The binder covered a patch of TsaE, an alphaproteobacterial tRNA threonylcarbamoyladenosine biosynthesis protein, where helices, strand edges and loops meet. This surface mixes aromatic and aliphatic side chains with charged ones. The binder was an antibody Fv, with its heavy and light chains each numbered sequentially.

Target sequence: MQKKNKENGIEFFVESEKDTELIARRLAKIVQKKDIVALSGDLGVGKTVFARAFINALPGALEEVLSPSFPILQIYERAKVEVYHFDFFRLEKPEDAFELGIEEAFGCAISLIEWPERLDFFLPKKSLEIEISFLGGVTERVIKMSGSKVWSKRIRNI

Starting design: VH: EVQLVESGGGLVQPGGSLRLSCAASGFTVSRYEMHWVRQAPGKGLEWVASIDPLVSDTYYADSVKGRFTISADTSKNTAYLQMNSLRAEDTAVYYCARDHPIPAYERGISLEYWGQGTLVTVSS VL: DIQMTQSPSSLSASVGDRVTITCRASQSIDDYLAWYQQKPGKAPKLLIYSASSLQSGVPSRFSGSRSGTDFTLTISSLQPEDFATYYCQQYDDETNTLTFGQGTKVEIK

Co-folded model of the target and the binder:
């Protein structure tokens, strides 16, 4: 696994799911209530692997974590915070997200959002954006984290 | 159709208070960033305060910090600017404005819709 | 805080002239800059967002560009309705604050 620091984020060149899981666990160590983590990438790229490791790295009982493609939202209670795990793959209009509780999530919990582009404008500017991309090989990926200057400072040592 | 209508301006003595209202129509105020921008007579534009109700964040210019409070009331679809400890240099036309909807990959704030303004005069 | 220096403070021009207005940021602000037009007695009108993106309904003679911390609004062929005051506005994503330039009054020659 190779890390490159960028002006507004970090790129990781990963070789396996274990590398993806490690990055997710390191992020979980620094997140705070009301943080919004936007996770993008094609089907099968590793978003669920990231989500599972992220959620289970927060103190609490181990959970079986799947992308909630059909229910769109799954809530995980951690010891000191809730995680709202959204999958907007099936979201028809960005406005429909308000009926699914994004206001409550953004105000009170940690939000983990798959397919965040379906929110369009409603994805808050303060979100951490994570993109997972295929990199030539079968198991190789690029994980790109970017955000505001506040986030860039927070993630510098992941 | 998006409209913003400011009200609550008037004449007030130094040290006094006023509350400005920004009644919104054509959108739900709790889902958009709202801003107050002022313009002293014959002068340029000065940003005053912002609220992002969706994430419960507020921000203030240094010149008004501790004296002004921005808020929003979803039930009335209205944003407010509570102005306390008013000074002569607060004399201005106060505009409310709504953020331009920008996709996440085009980060920034720009003000697409503006009200007509309401005049606040702080004078003894 | 980020300072914005807008220049010139005023200019005189004729219909058909190419007009340029510049804003300089005291430090990097990425593309977080917008341009507004304001006519007397009216609220400002958004022209350009994200440094170079043309707002819907704004004529294509308006354009924005960036070189480092220098930002430029260009009117390729000035029209009678373009005589107004123009403001740049930056967004500081570290403090979530906005700052306007001092303004540029474009007057008929």
């Amino acid at each position: 696994m190779q890390k490159k620091n960028k002006e507004n984020g970090i790129e990781f060149f990963v070789e396996s799911e274990k590398d993806t899981e490690l990055i997710a666990r390191r992020l979980a160590k620094i997140v705070q209530k009301k943080d919004i983590v936007a996770l993008s990438g094609d089907l099968g790229v590793g978003k669920t692997v990231f989500a599972r490791a992220f959620i289970n790295a927060l103190p609490g009982a181990l959970e079986e974590v799947l992308s909630p493609s059909f229910p769109i939202l799954q809530i995980y209670e951690r010891a000191k915070v809730e995680v709202y795990h959204f999958d907007f793959f099936r979201l028809e209009k960005p406005e429909d997200a308000f009926e699914l509780g994004i206001e409550e999530a953004f105000g009170c919990a940690i939000s983990l959002i798959e397919w965040p582009e379906r929110l369009d404008f409603f994805l808050p500017k303060k979100s951490l954006e994570i993109e997972i991309s295929f990199l030539g090989g079968v198991t190789e990926r690029v994980i790109k984290m970017s955000g505001s200057k506040v986030w860039s400072k927070r993630i510098r040592n992941i | 159709e998006v409209q913003l209508v400011e009200s609550g301006g008037g004449l007030v003595q130094p040290g006094g208070s006023l509350r400005l209202s920004c009644a919104a129509s054509g959108f739900t105020v709790s889902r958009y960033e709202m801003h107050w921008v002022r313009q002293a007579p014959g002068k340029g534009l000065e940003w005053v305060a912002s609220i992002d109700p969706l994430v419960s964040d507020t921000y203030y210019a240094d010149s008004v910090k501790g004296r002004f409070t921005i808020s929003a009331d979803t039930s009335k679809n209205t944003a407010y600017l509570q102005m306390n400890s008013l000074r002569a240099e607060d004399t201005a036309v106060y505009y409310c404005a709504r953020d331009h909807p920008i996709p996440a990959y085009e980060r920034g704030i720009s003000l697409e819709y503006w009200g007509q303004g309401t005049l606040v005069t702080v004078s003894s | 805080d980020i300072q914005m220096t807008q220049s010139p403070s005023s200019l005189s021009a004729s219909v058909g002239d190419r007009v340029t207005i510049t804003c300089r940021a005291s430090q990097s602000i990425d593309d977080y800059l917008a341009w507004y037009q304001q006519k007397p007695g009216k609220a400002p009108k958004l022209l350009i967002y994200s440094a170079s993106s043309l707002q819907s309904g704004v004529p294509s003679r308006f354009s924005g560009s960036r070189s480092g911390t220098d930002f430029t609004l260009t009117i390729s062929s000035l029209q009678p309705e373009d005589f107004a005051t123009y403001y740049c506005q930056q967004y500081d994503d570290e403090t979530n604050t906005l700052t306007f330039g001092q303004g540029t009054k474009v007057e008929i020659k």

All structures and effects described here were computed, and none was measured. Each step was compared with the parent sequence, the best design up to that point. The starting design could not be placed on the target with confidence.

## Step 1: heavy Val55Thr

Heavy Val55Thr, in CDR-H2, was predicted to diminish binding. Threonine keeps the branched shape of valine but trades a methyl for a hydroxyl. Neither version had a reliable pose, so contacts could not explain the difference.

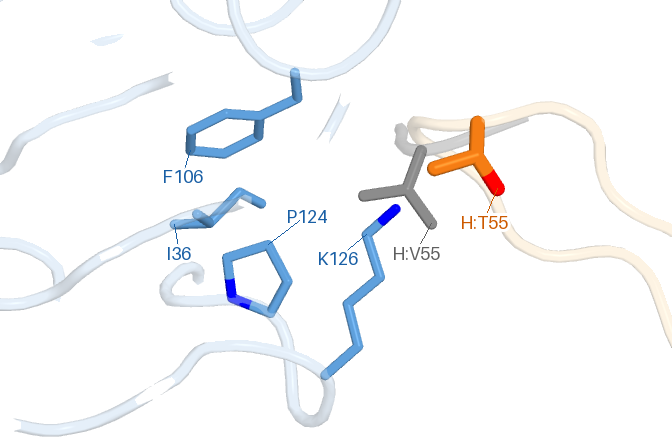
Heavy Val55Thr near target Ile36, Phe106, Pro124 and Lys126, with the old side chain gray, the new one orange and target residues blue, as in all close-ups. In every panel, a dashed line is a polar contact in that particular model; only those that persist from model to model count as bonds in the text.

## Step 2: light Asp93His

The predicted effect of light Asp93His was negative. It replaced a carboxylate in CDR-L3 with a larger, mostly neutral ring. The placement of the antibody remained uncertain, leaving the cause unknown.

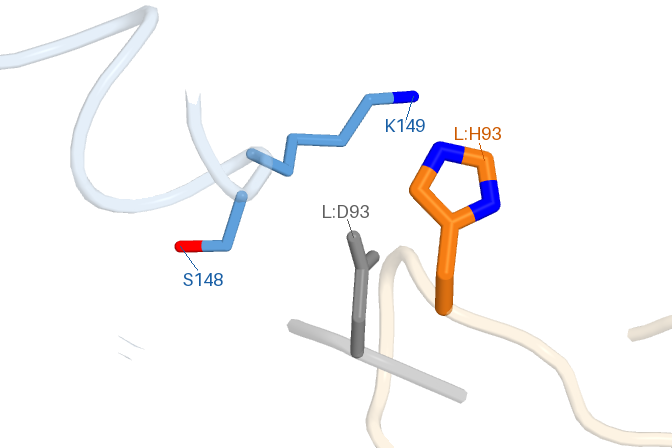
Light Asp93His with target Ser148 and Lys149.

## Step 3: heavy Pro101Leu

With heavy Pro101Leu, the modelled interaction got weaker. Removing a proline frees the backbone and may have loosened CDR-H3, but there was no trustworthy complex in which to check this.

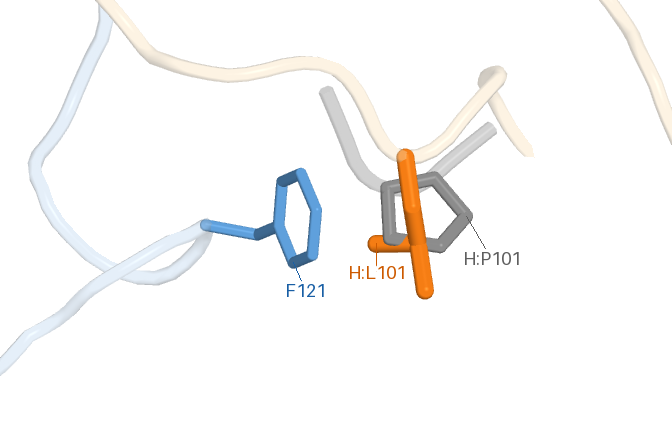
Heavy Pro101Leu beside target Phe121.

## Step 4: heavy Arg107Val

Heavy Arg107Val was expected to hurt binding. A long, positively charged side chain in CDR-H3 became short and nonpolar. Both versions lacked a dependable pose, so no particular contact could be blamed.

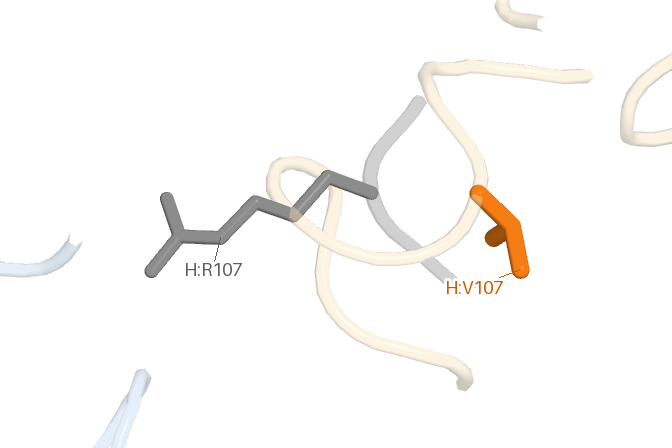
Heavy Arg107Val, with the old binder laid onto the new pose and no target residue close enough to draw.

## Step 5: heavy Pro101Val

Predicted binding was reduced by heavy Pro101Val, again without a settled pose. Both leucine and the smaller valine had now fallen short of proline, tentatively suggesting that its backbone constraint mattered. The starting design remained the parent sequence.

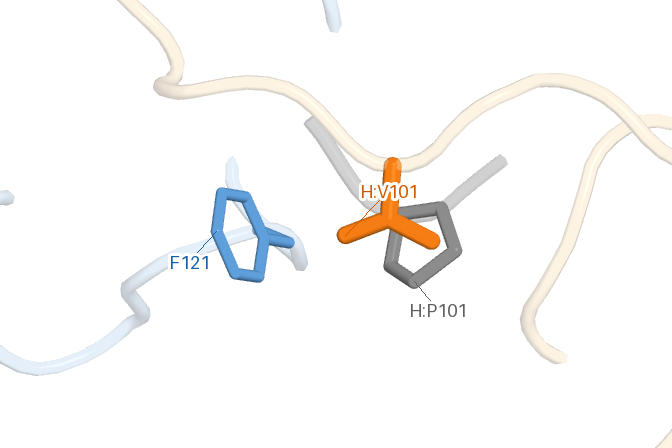
Heavy Pro101Val beside target Phe121.

## Step 6: heavy Ser56Arg

Heavy Ser56Arg was predicted to boost binding greatly. With serine at this CDR-H2 position the antibody had no reliable placement, whereas with arginine it docked confidently. The backbone of heavy Arg56 formed a hydrogen bond with target Lys34, and the residue packed against target Gly107.

Glycine has no side chain and leaves room for a long neighbour to lie against the helix, which may have helped seat the loop. Serine has the same backbone groups, so the hydrogen bond alone did not account for the gain. The substitution was carried into the parent sequence.

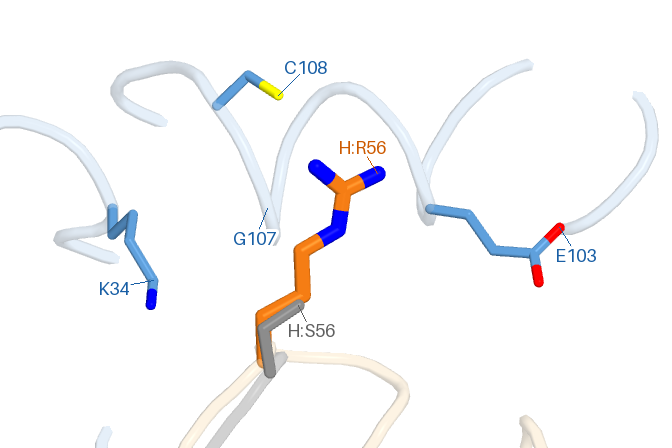
Heavy Ser56Arg with target Lys34, Glu103, Gly107 and Cys108.

## Step 7: heavy Ile102Leu

The modelled interaction got stronger with heavy Ile102Leu. In CDR-H3, isoleucine had only grazed target Phe121, and leucine made similarly faint contact with target Asp120 and Phe121. The clearer changes were next door. Heavy Pro103 now packed against target Phe121, while heavy Ala104 rested on target Glu117 and formed a main-chain hydrogen bond with the backbone of target Asp120.

Moving the side-chain branch away from the backbone probably let the loop settle closer. This seemed to outweigh the loss of heavy Tyr32 packing on target Phe121 and of a hydrogen bond from light Asp93 to the backbone of target Lys149. Leucine joined heavy Arg56 in the parent sequence.

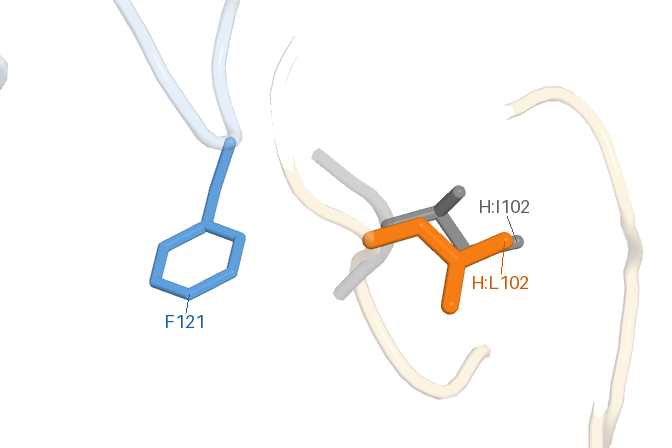
Heavy Ile102Leu next to target Phe121.

## Step 8: heavy Val55Thr

Heavy Val55Thr, tried on this newer parent sequence, had a negative predicted effect. Valine had packed against target Phe106, Pro124 and Lys126, with its backbone hydrogen-bonded to target Lys34. Threonine retained these contacts except the one with Pro124. In addition, heavy Arg56 lost its hold on target Lys34 and Gly107, and the salt bridge from heavy Glu33 to target Lys125 disappeared.

A hydroxyl was probably a poor match for this largely nonpolar niche, and the disturbance appeared to spread to the neighbours. The direction agreed with step 1.

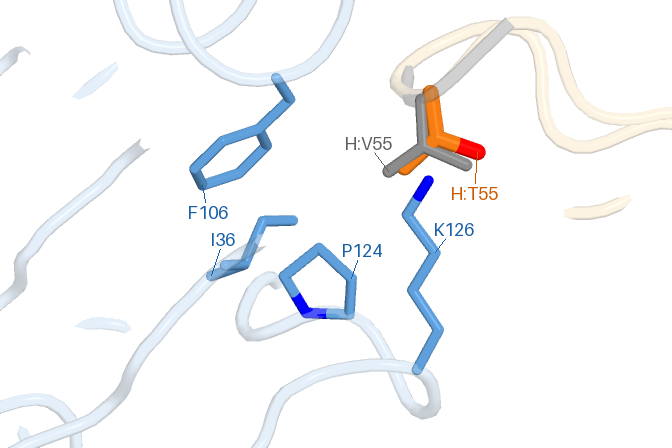
Heavy Val55Thr among target Ile36, Phe106, Pro124 and Lys126.

## Step 9: heavy Leu54Ile

Heavy Leu54Ile was predicted to diminish binding. Leucine had lain against target Phe98, Glu103 and Phe106. Isoleucine kept these partners and added target Ile102, and heavy Tyr32 regained target Phe121. However, heavy Val55 and Arg56 both lost their backbone hydrogen bonds to target Lys34, and Val55 came away from target Pro124.

Branching close to the backbone may have shifted CDR-H2, gaining local packing at the cost of the loop's anchoring.

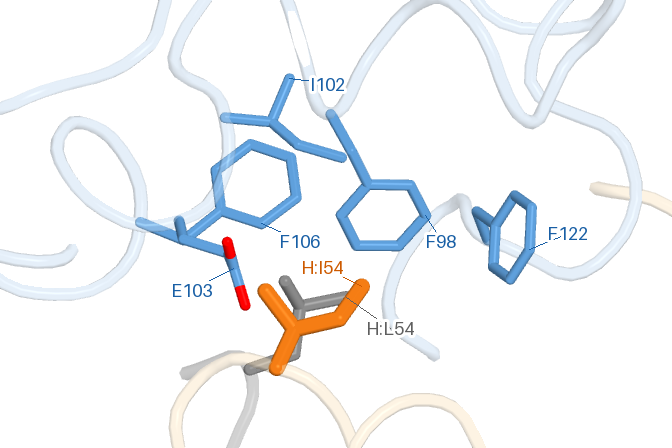
Heavy Leu54Ile with target Phe98, Ile102, Glu103, Phe106 and Phe122.

## Step 10: heavy Tyr105Phe

Predicted binding was essentially unchanged by heavy Tyr105Phe. Both rings packed against target Pro116, Leu123 and Glu129, although heavy Ala104 lost contact with target Glu117. The hydroxyl of this CDR-H3 tyrosine seemed dispensable, but removing it offered no advantage and the parent sequence was kept.

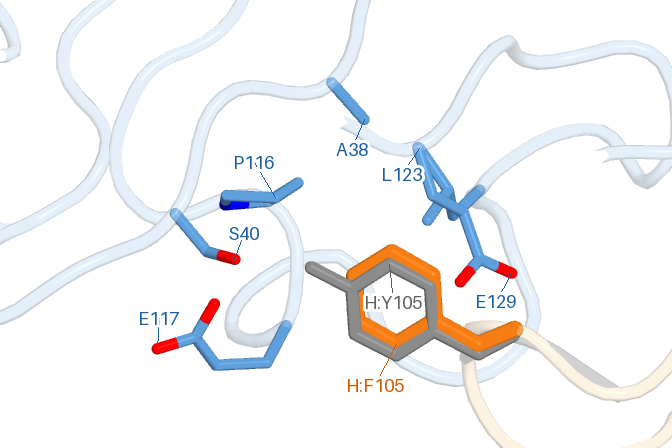
Heavy Tyr105Phe with target Ser40, Pro116, Glu117, Leu123 and Glu129.

## Step 11: heavy Tyr105Lys

Heavy Tyr105Lys likewise had a roughly neutral predicted effect. Lysine gave up the ring's packing on target Pro116 and Leu123, stayed against target Glu129 and formed a hydrogen bond with target Ser40. The polar contact may have offset the lost packing, suggesting that this site could be filled in more than one way. Tyrosine stayed in the parent sequence.

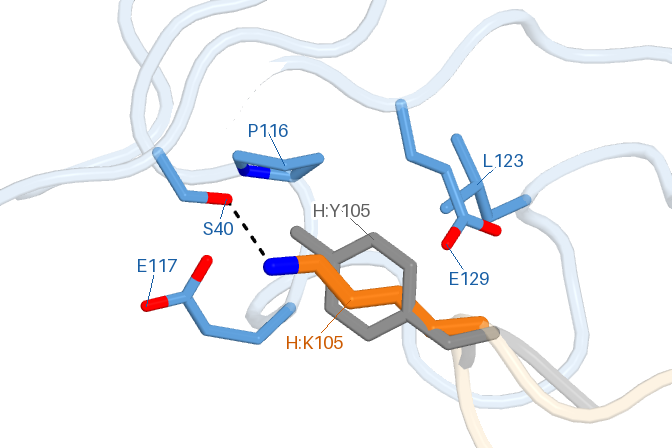
Heavy Tyr105Lys with target Ser40, Pro116, Glu117, Leu123 and Glu129.

## Step 12: heavy Ser30Gly

With heavy Ser30Gly, the modelled interaction stayed about the same. The CDR-H1 serine had just brushed target Glu103, and glycine made no lasting contact. This peripheral side chain apparently contributed little, and the substitution was not carried forward.

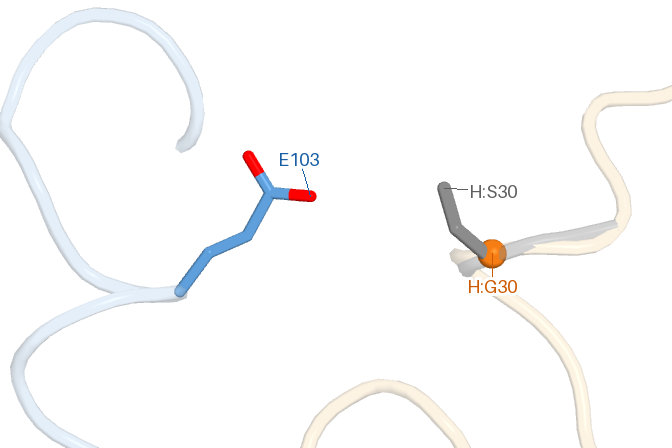
Heavy Ser30Gly near target Glu103.

## Step 13: heavy Leu102Phe

Heavy Leu102Phe was expected to hurt binding badly. Whereas leucine had sat lightly beside target Asp120 and Phe121, phenylalanine packed against target Lys125. Heavy Pro103 lost target Phe121 and heavy Ala104 lost target Glu117, undoing packing gained in step 7.

The bulky ring probably displaced the tip of CDR-H3. Taken together, isoleucine, leucine and phenylalanine suggested that this position acted mainly by positioning its neighbours.

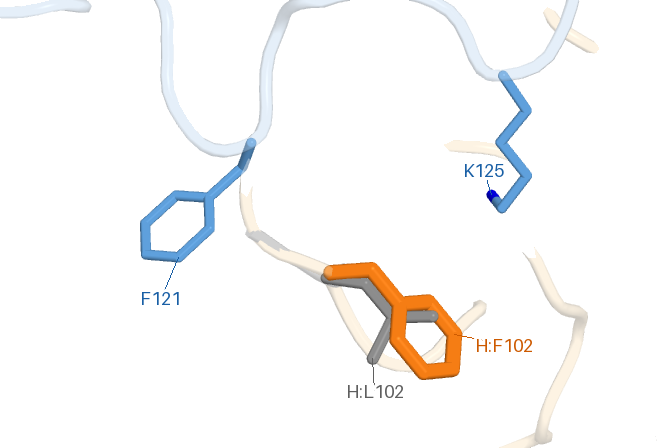
Heavy Leu102Phe with target Phe121 and Lys125.

## Step 14: heavy Arg107His

The modelled interaction got much weaker with heavy Arg107His. Arginine had formed a salt bridge with target Glu129 and a hydrogen bond to the backbone of target Gly147, while packing along target Lys125, Gly147 and Ser148. With histidine, the antibody could no longer be placed reliably.

Histidine is shorter and usually uncharged, so it probably could not span these partners. Valine, tried in step 4, also lacked the reach and the charge.

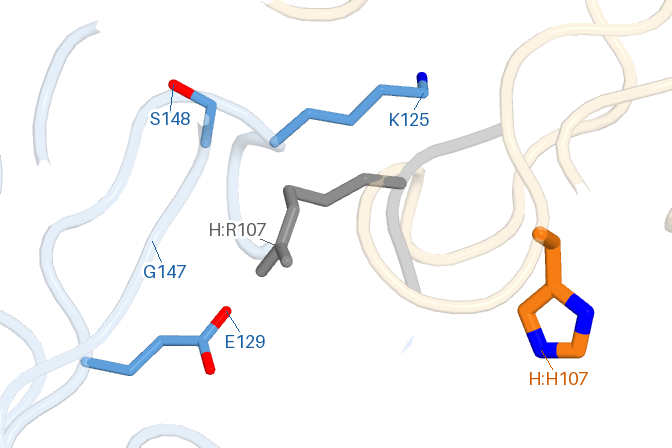
Heavy Arg107His, with the variant laid onto the earlier design's pose, near target Lys125, Glu129, Gly147 and Ser148.

## Step 15: heavy Tyr32Asp

Predicted binding was sharply reduced by heavy Tyr32Asp. The CDR-H1 tyrosine had made only glancing contact with target Phe122, and aspartate had no persistent target partner. So small a contact did not explain so large a drop. The ring may have supported the antibody's own loops, or a negative charge may have been unwelcome near the target's aromatic residues.

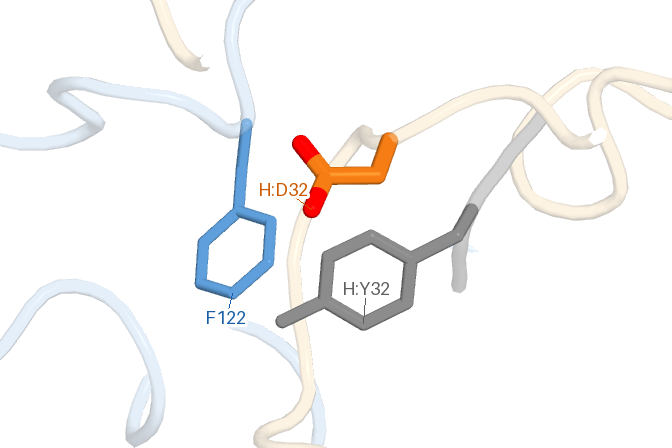
Heavy Tyr32Asp near target Phe122.

## The resulting design

The best design carried heavy Ser56Arg/Ile102Leu. It had a confidently modelled interface, and its predicted binding was far better than that of the starting design.

Final design: VH: EVQLVESGGGLVQPGGSLRLSCAASGFTVSRYEMHWVRQAPGKGLEWVASIDPLVRDTYYADSVKGRFTISADTSKNTAYLQMNSLRAEDTAVYYCARDHPLPAYERGISLEYWGQGTLVTVSS VL: DIQMTQSPSSLSASVGDRVTITCRASQSIDDYLAWYQQKPGKAPKLLIYSASSLQSGVPSRFSGSRSGTDFTLTISSLQPEDFATYYCQQYDDETNTLTFGQGTKVEIK

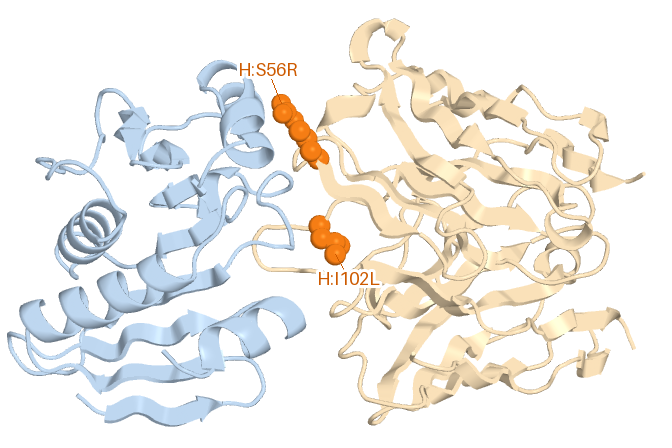
The whole final complex, with the target pale blue, the binder pale orange and the side chains that differ from the start as orange spheres.

## What the target wants

In CDR-H2, the predictions favored nonpolar heavy Leu54 and Val55 against the patch around target Phe106, followed by the long heavy Arg56 over target Gly107. Designs that lost backbone hydrogen bonds from this loop to target Lys34 were predicted to bind less well.

In CDR-H3, they favored leucine at heavy 102, which appeared to let heavy Pro103 and Ala104 meet target Glu117, Asp120 and Phe121. Heavy 107 was best as a long, positive arginine reaching target Glu129 and Gly147. Proline was preferred at heavy 101, though on uncertain poses. Heavy 105 tolerated an aromatic ring or lysine, and heavy 30 tolerated glycine.

Acidic binder residues met the target's lysines in the model: heavy Glu33 and Asp99 paired with Lys125, heavy Asp57 with Lys34 and Lys126, and light Glu94 with Lys153. These were never substituted, so their individual worth remained untested.

The predictions argued against a hydroxyl at heavy 55, branching near the backbone at heavy 54 or 102, a bulky ring at heavy 102, a shorter uncharged residue at heavy 107 and aspartate in place of heavy Tyr32.